# Fitting a nanobody to a surface of rings and charges

How can a binder cover greasy aromatic rings while satisfying the charged groups beside them? That is the problem posed by this site on phosphatidylinositol-4-phosphate 5-kinase from Allomuricauda eckloniae. All structures and binding effects here are computed, and none has been checked by experiment.

Target sequence: MIQKQLKHKTAGEYLTFTNAKGSQMHYVGQVKNGKANGFGVAILSTGSRYVGDWKDNQRNGEGSFYWADGEYYTGHYVNDKRSGKGTYHWPNGEKFVGFWKDDERTGEGAFYGKKGDLVASGVWNHDELVVTNKP

Starting nanobody: QVQLQESGGGLVQAGGSLRLSCAASGSGLRFNPMGWYRQAPGKEREFVAAITFFGSTKYADSVKGRFTISRDNAKNTVYLQMNSLKPEDTAVYYCAVGDIGRGGRVYWGQGTQVTVSS

Numbering runs sequentially along each chain, without an antibody scheme. Every swap is made in the nanobody, starting from the best design so far.

## CDR2 at the edge of the site

Binder Phe53 rests against target Val119. What does F53V do?

Prediction: The modelled interaction gets stronger, and the swap stays. Val53 has no steady contact, while binder Phe31 gains a backbone hydrogen bond to target Arg105. A smaller side chain may let the neighbouring loop settle.

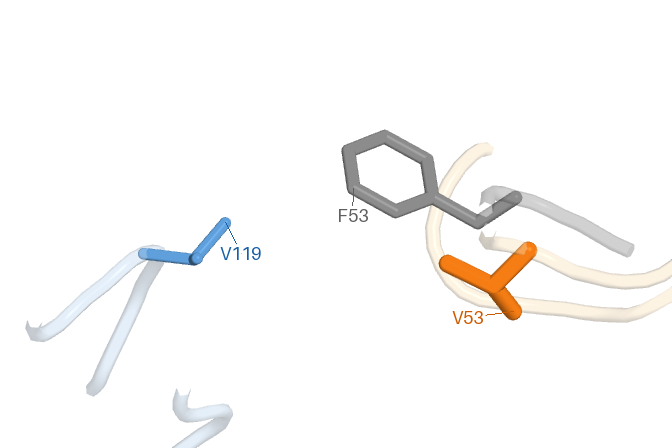
F53V near target Val119, with the old side chain gray, the new one orange and target residues blue. Only one of the repeated predictions is pictured each time, with dashes for its possible hydrogen bonds; a bond that most other predictions lack is treated as absent in the text.

## CDR3 and the charged surface

Binder Gly104 only grazes target Arg82 and Asp103. Is there room for G104K?

Prediction: This is expected to be a much weaker binder, with no reliable pose. The loop may need glycine's small size or flexibility.

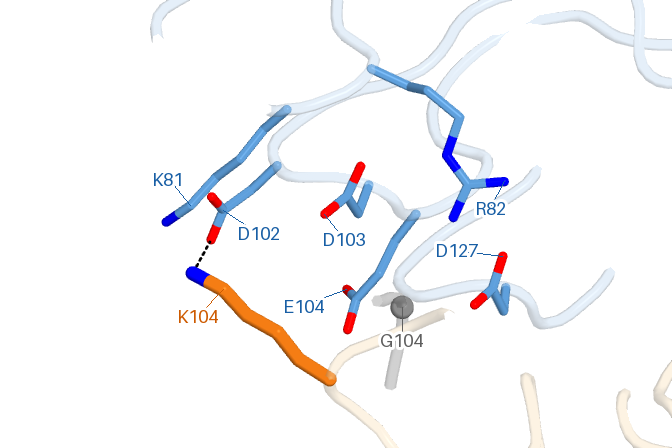
G104K near target Arg82, Asp103 and Glu104.

Binder Arg102 lies against target Trp67, forms salt bridges with Asp69 and Glu71, and hydrogen-bonds to Tyr88. Can R102Y fill that role?

Prediction: The modelled interaction gets far weaker, and placement becomes uncertain. Tyrosine offers a ring and a hydroxyl, but probably cannot replace a positive charge between two acids.

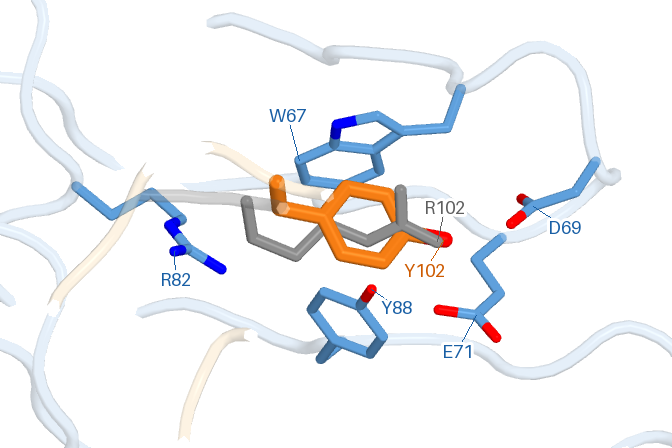
R102Y overlaid on the earlier pose, with target Trp67, Asp69, Glu71 and Tyr88.

Binder Arg105 forms a salt bridge with target Glu104 and a hydrogen bond with His126. How does R105K compare?

Prediction: The two are about level by the score, so arginine stays. Lysine merely brushes Glu104, suggesting that those particular bonds are dispensable here.

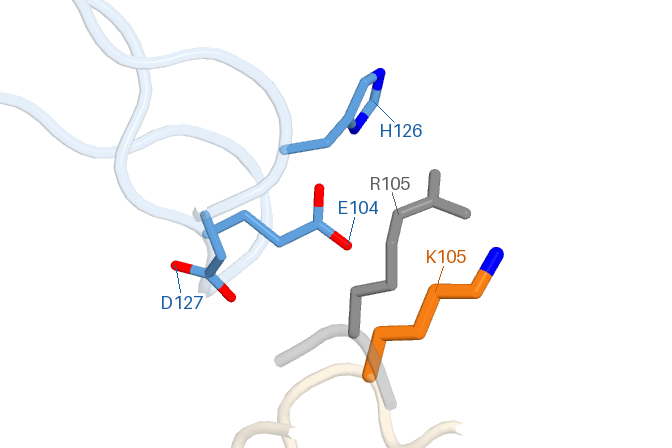
R105K beside target Glu104, His126 and Asp127.

## CDR1 and CDR3

Binder Leu29 leans on target Glu128, and binder Arg102 holds target Asp69 and Glu71. What follows from L29G with R102Y?

Prediction: The pair is far inferior by the score. No dependable pose emerges, as with R102Y alone, so the effect of Gly29 cannot be read.

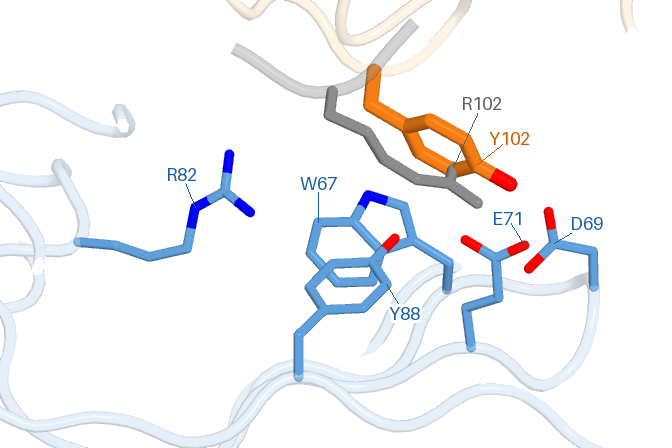
R102Y overlaid on the earlier pose, near target Asp69, Glu71 and Arg82.

Binder Gly28 makes a backbone hydrogen bond with target Leu129. Binder Asn32 hydrogen-bonds to target Arg105 and the Asp127 backbone. What about G28R with N32L?

Prediction: A stronger binder is expected, and both swaps carry forward. Arg28 just reaches target Glu128, Leu32 rests on Asp127, and binder Leu29 loses its Glu128 contact. These contacts do not explain the gain, and neither swap can be credited alone.

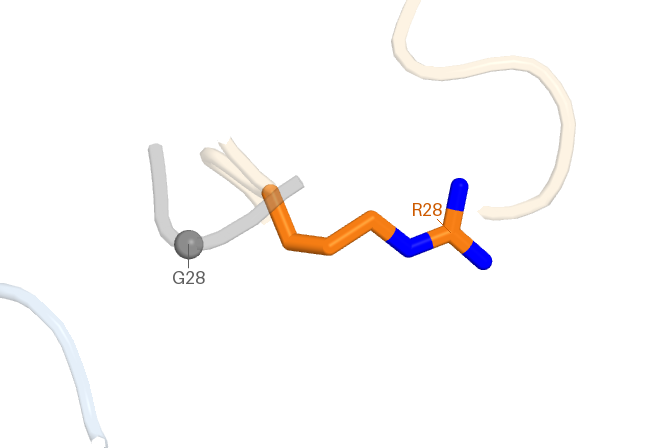
G28R with the old binder overlaid on the new pose and no target residue close enough to draw.

Binder Arg105 still lies along target Glu104 and pairs with its charge. What happens when R105G removes the side chain?

Prediction: The modelled interaction gets weaker. Gly105 makes a backbone hydrogen bond to Glu104, and binder Lys58 loses a salt bridge with target Glu71. Since lysine was tolerated, length or positive charge may matter more than a specific bond.

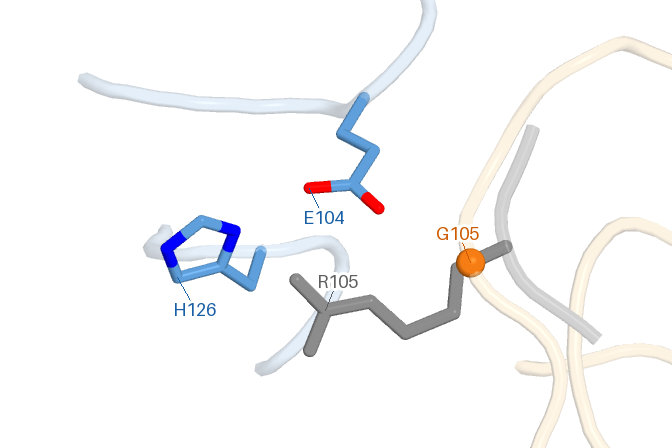
R105G beside target Glu104 and His126.

Binder Arg102 keeps its earlier partners and now also bonds to target Arg82 through a backbone hydrogen bond. With CDR1 changed, how does R102Y fare?

Prediction: It is far inferior by the score, again without a trustworthy pose. The altered CDR1 apparently cannot compensate for the missing salt bridges.

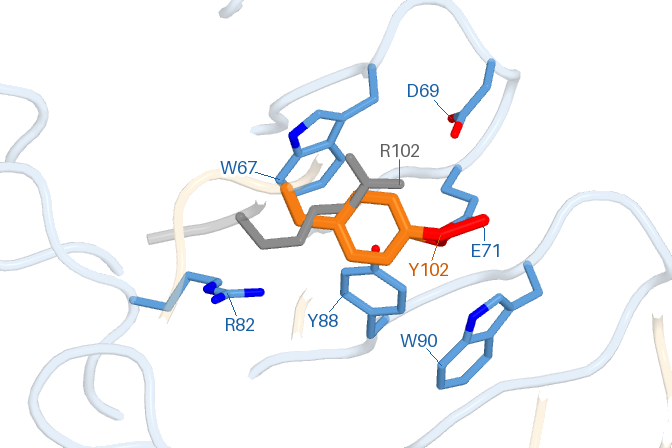
R102Y among target Trp67, Asp69, Glu71, Arg82 and Tyr88.

Would R102F, a ring without the hydroxyl, suit binder Arg102's place against target Trp67, Asp69 and Glu71?

Prediction: A far weaker binder is expected, with no credible placement. Tyrosine's hydroxyl therefore seems not to be the trouble, since both rings leave the acids without a positive partner.

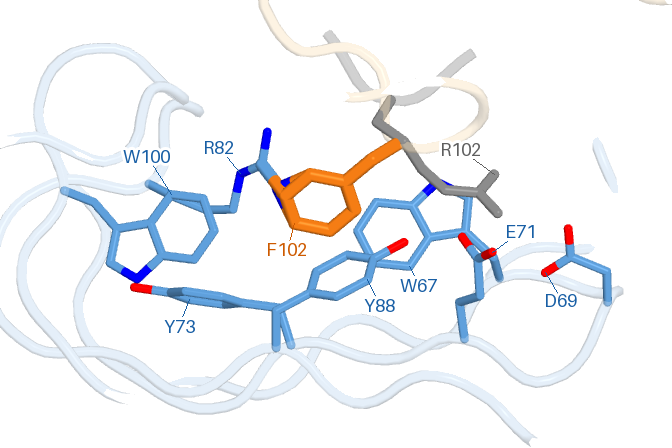
R102F among target Trp67, Asp69, Glu71 and Tyr88.

## The aromatic surfaces

Binder Phe54 touches target Trp90, Glu94, Phe111 and Tyr112. What does the smaller, branched F54I bring?

Prediction: It is superior by the score and is kept. Ile54 retains Trp90 and Glu94 but trades the other two for Pro91 and Asn92. Binder Arg30 gains a salt bridge with target Glu94, binder Phe31 shifts from target Leu129 to Val119, and binder Lys58 releases target Glu71. Isoleucine may fit this loop better while giving Arg30 access.

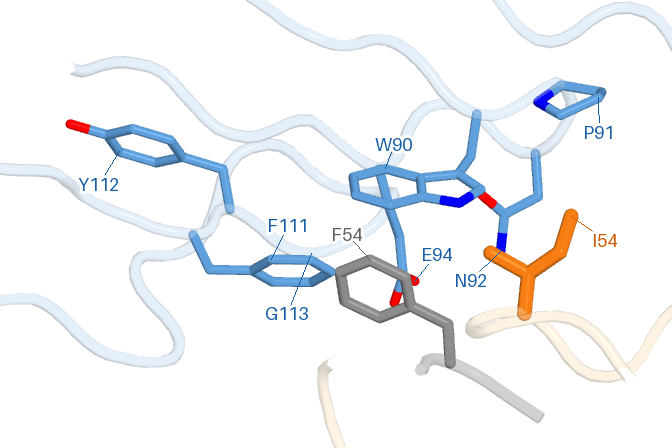
F54I near target Trp90, Pro91, Asn92, Glu94 and Phe111.

Binder Phe31 nestles among target Phe111, Val119, Ala120 and Trp124, with a backbone hydrogen bond to target Arg105. How does F31E perform?

Prediction: The modelled interaction gets much weaker, and no pose is convincing. Burying a carboxylate in this nonpolar patch probably costs more than the nearby arginine can repay.

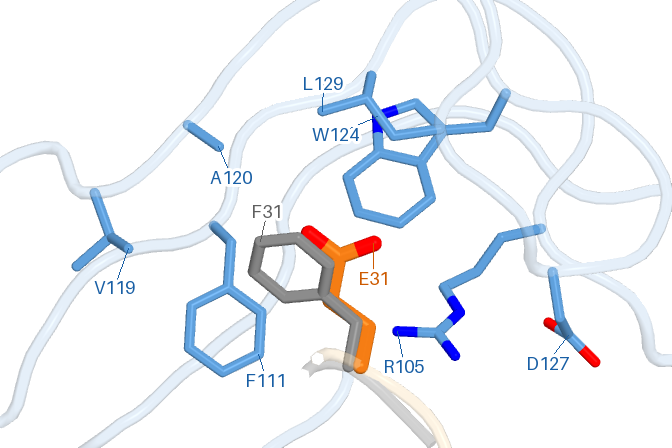
F31E overlaid on the earlier pose, with target Arg105, Phe111, Val119, Ala120 and Trp124.

Binder Arg102 still engages target Trp67, Asp69, Glu71 and Tyr88. Can R102W substitute a larger ring that donates a hydrogen bond?

Prediction: Tryptophan is far inferior by the score and cannot be placed reliably. Like the other aromatics, it lacks the charge this spot seems to require.

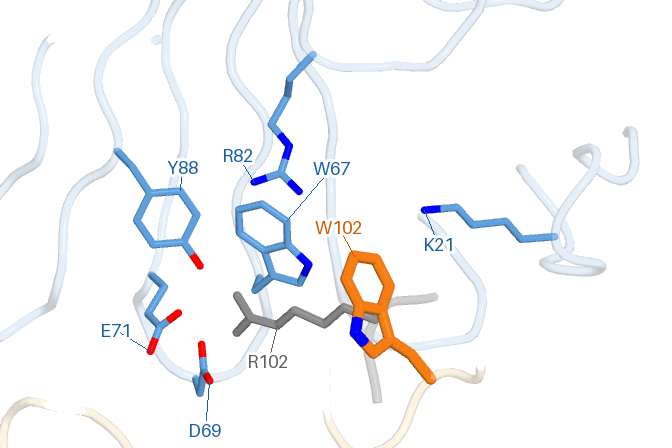
R102W overlaid on the earlier pose, with target Trp67, Asp69, Glu71 and Tyr88.

## The polar rim

Binder Leu32 rests on target Asp127. What comes of restoring asparagine with L32N?

Prediction: The modelled interaction gets stronger, so Asn32 is retained. It hydrogen-bonds to target Arg105, Glu128 and the Asp127 backbone. Binder Arg28 gains a backbone bond to Glu128, while binder Ser27 and Tyr107 lose contacts there. An amide probably suits these polar surroundings better, hinting that leucine was a passenger in the earlier pair.

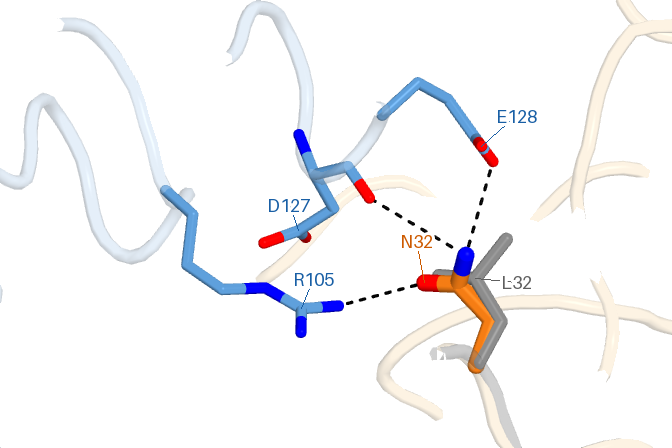
L32N beside target Arg105, Asp127 and Glu128.

Binder Gly103 skims target Lys21, Asp102 and Asp103. Binder Arg105 bonds to target Glu104 and lies on His126. What do G103A and R105D do together?

Prediction: This is expected to be a much weaker binder. Ala103 makes only glancing contacts and Asp105 no steady ones. Binder Ile100 gains contacts with target Arg82, Tyr88 and Trp90, but binder Arg28 and Asn32 lose hydrogen bonds. Repulsion between Asp105 and target Glu104 is plausible, though alanine may share the blame.

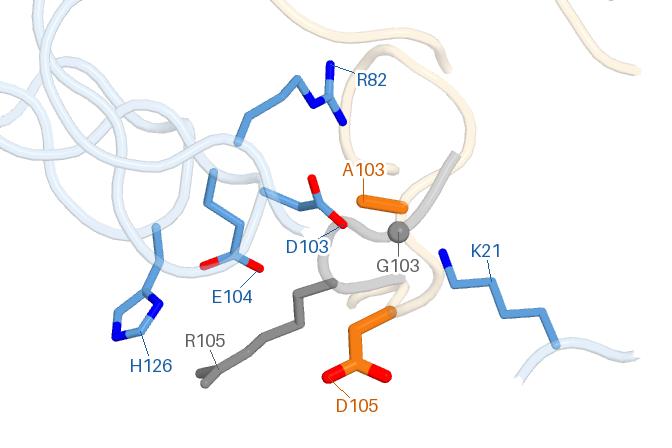
R105D and G103A near target Lys21, Arg82, Asp103, Glu104 and His126.

Binder Arg30 forms a salt bridge with target Glu94, as binder Arg105 does with target Glu104. What about R30S with R105K?

Prediction: The modelled interaction gets far weaker. Both salt bridges disappear: Ser30 has no steady partner, and Lys105 keeps only a backbone bond to Glu104. Binder Phe31 also leaves target Val119. Lysine's earlier neutrality points toward Arg30 as the larger loss, but that was in a different design.

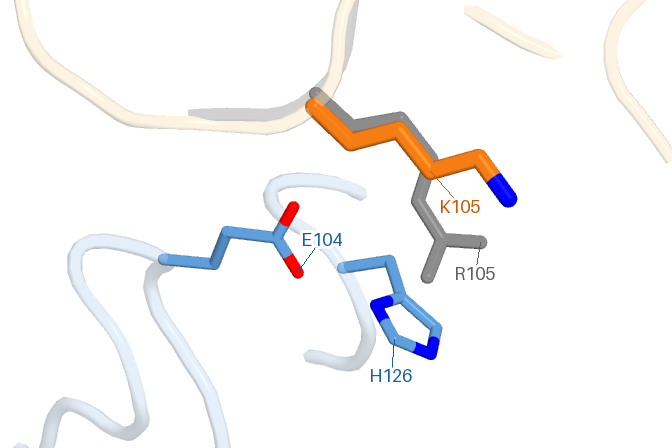
R105K beside target Glu104 and His126.

Binder Phe31 sits against target Phe111, Val119, Ala120 and Trp124, while binder Gly101 has no steady contact. How do F31Y and G101E fare?

Prediction: The pair is superior by the score and is kept. Tyr31 preserves that packing except for Val119, and Glu101 makes a backbone hydrogen bond with target Lys21. Binder Val2 and Ser27 reach target Glu128 as binder Arg28 and Asn32 let go of it, and Asn32 also releases target Arg105. Retaining a ring while adding a polar contact may help, but the swaps' shares are unknown.

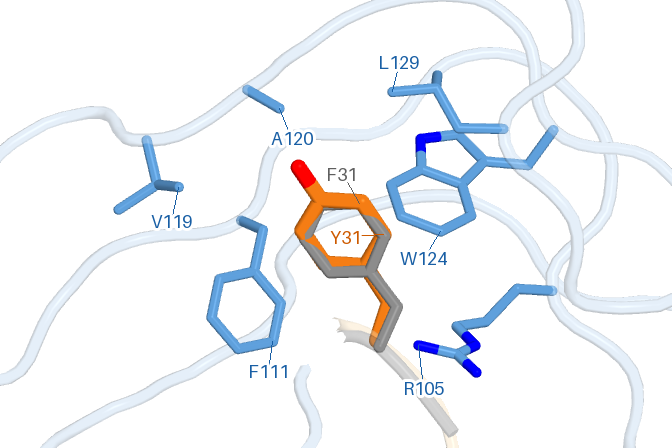
F31Y among target Arg105, Phe111, Ala120 and Trp124.

## What the target asks of a binder

The best design overall carries G28R, F31Y, F53V, F54I and G101E. It has a confidently modelled interface and is expected to be a much stronger binder than the starting nanobody.

Final sequence: QVQLQESGGGLVQAGGSLRLSCAASGSRLRYNPMGWYRQAPGKEREFVAAITVIGSTKYADSVKGRFTISRDNAKNTVYLQMNSLKPEDTAVYYCAVGDIERGGRVYWGQGTQVTVSS

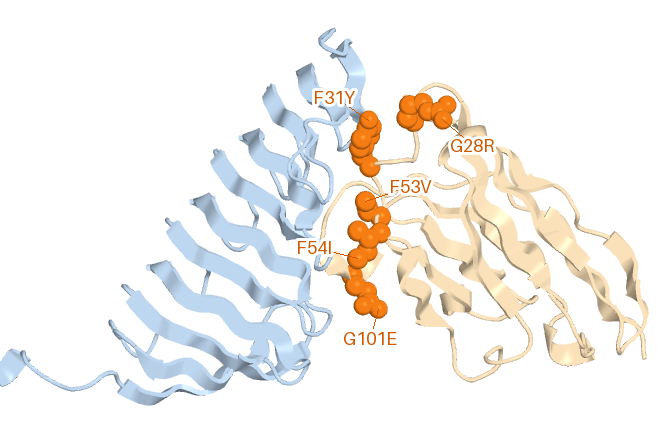
The final complex, with the target pale blue, the binder pale orange and side chains that differ from the start as orange spheres.

The predictions favor two anchors: arginine at binder position 102, against target Trp67, Asp69 and Glu71, and an aromatic ring at binder position 31, against target Phe111, Ala120 and Trp124. Around target Trp90, they prefer valine and isoleucine to phenylalanine at binder positions 53 and 54.

At the rim, they favor asparagine at binder position 32 near target Asp127, a long positive side chain at binder position 105 near target Glu104, and probably binder Arg30 opposite target Glu94. In the binder, they argue against aromatics at 102, glutamate at 31, lysine at 104, glycine at 105 and, less certainly, aspartate at 105.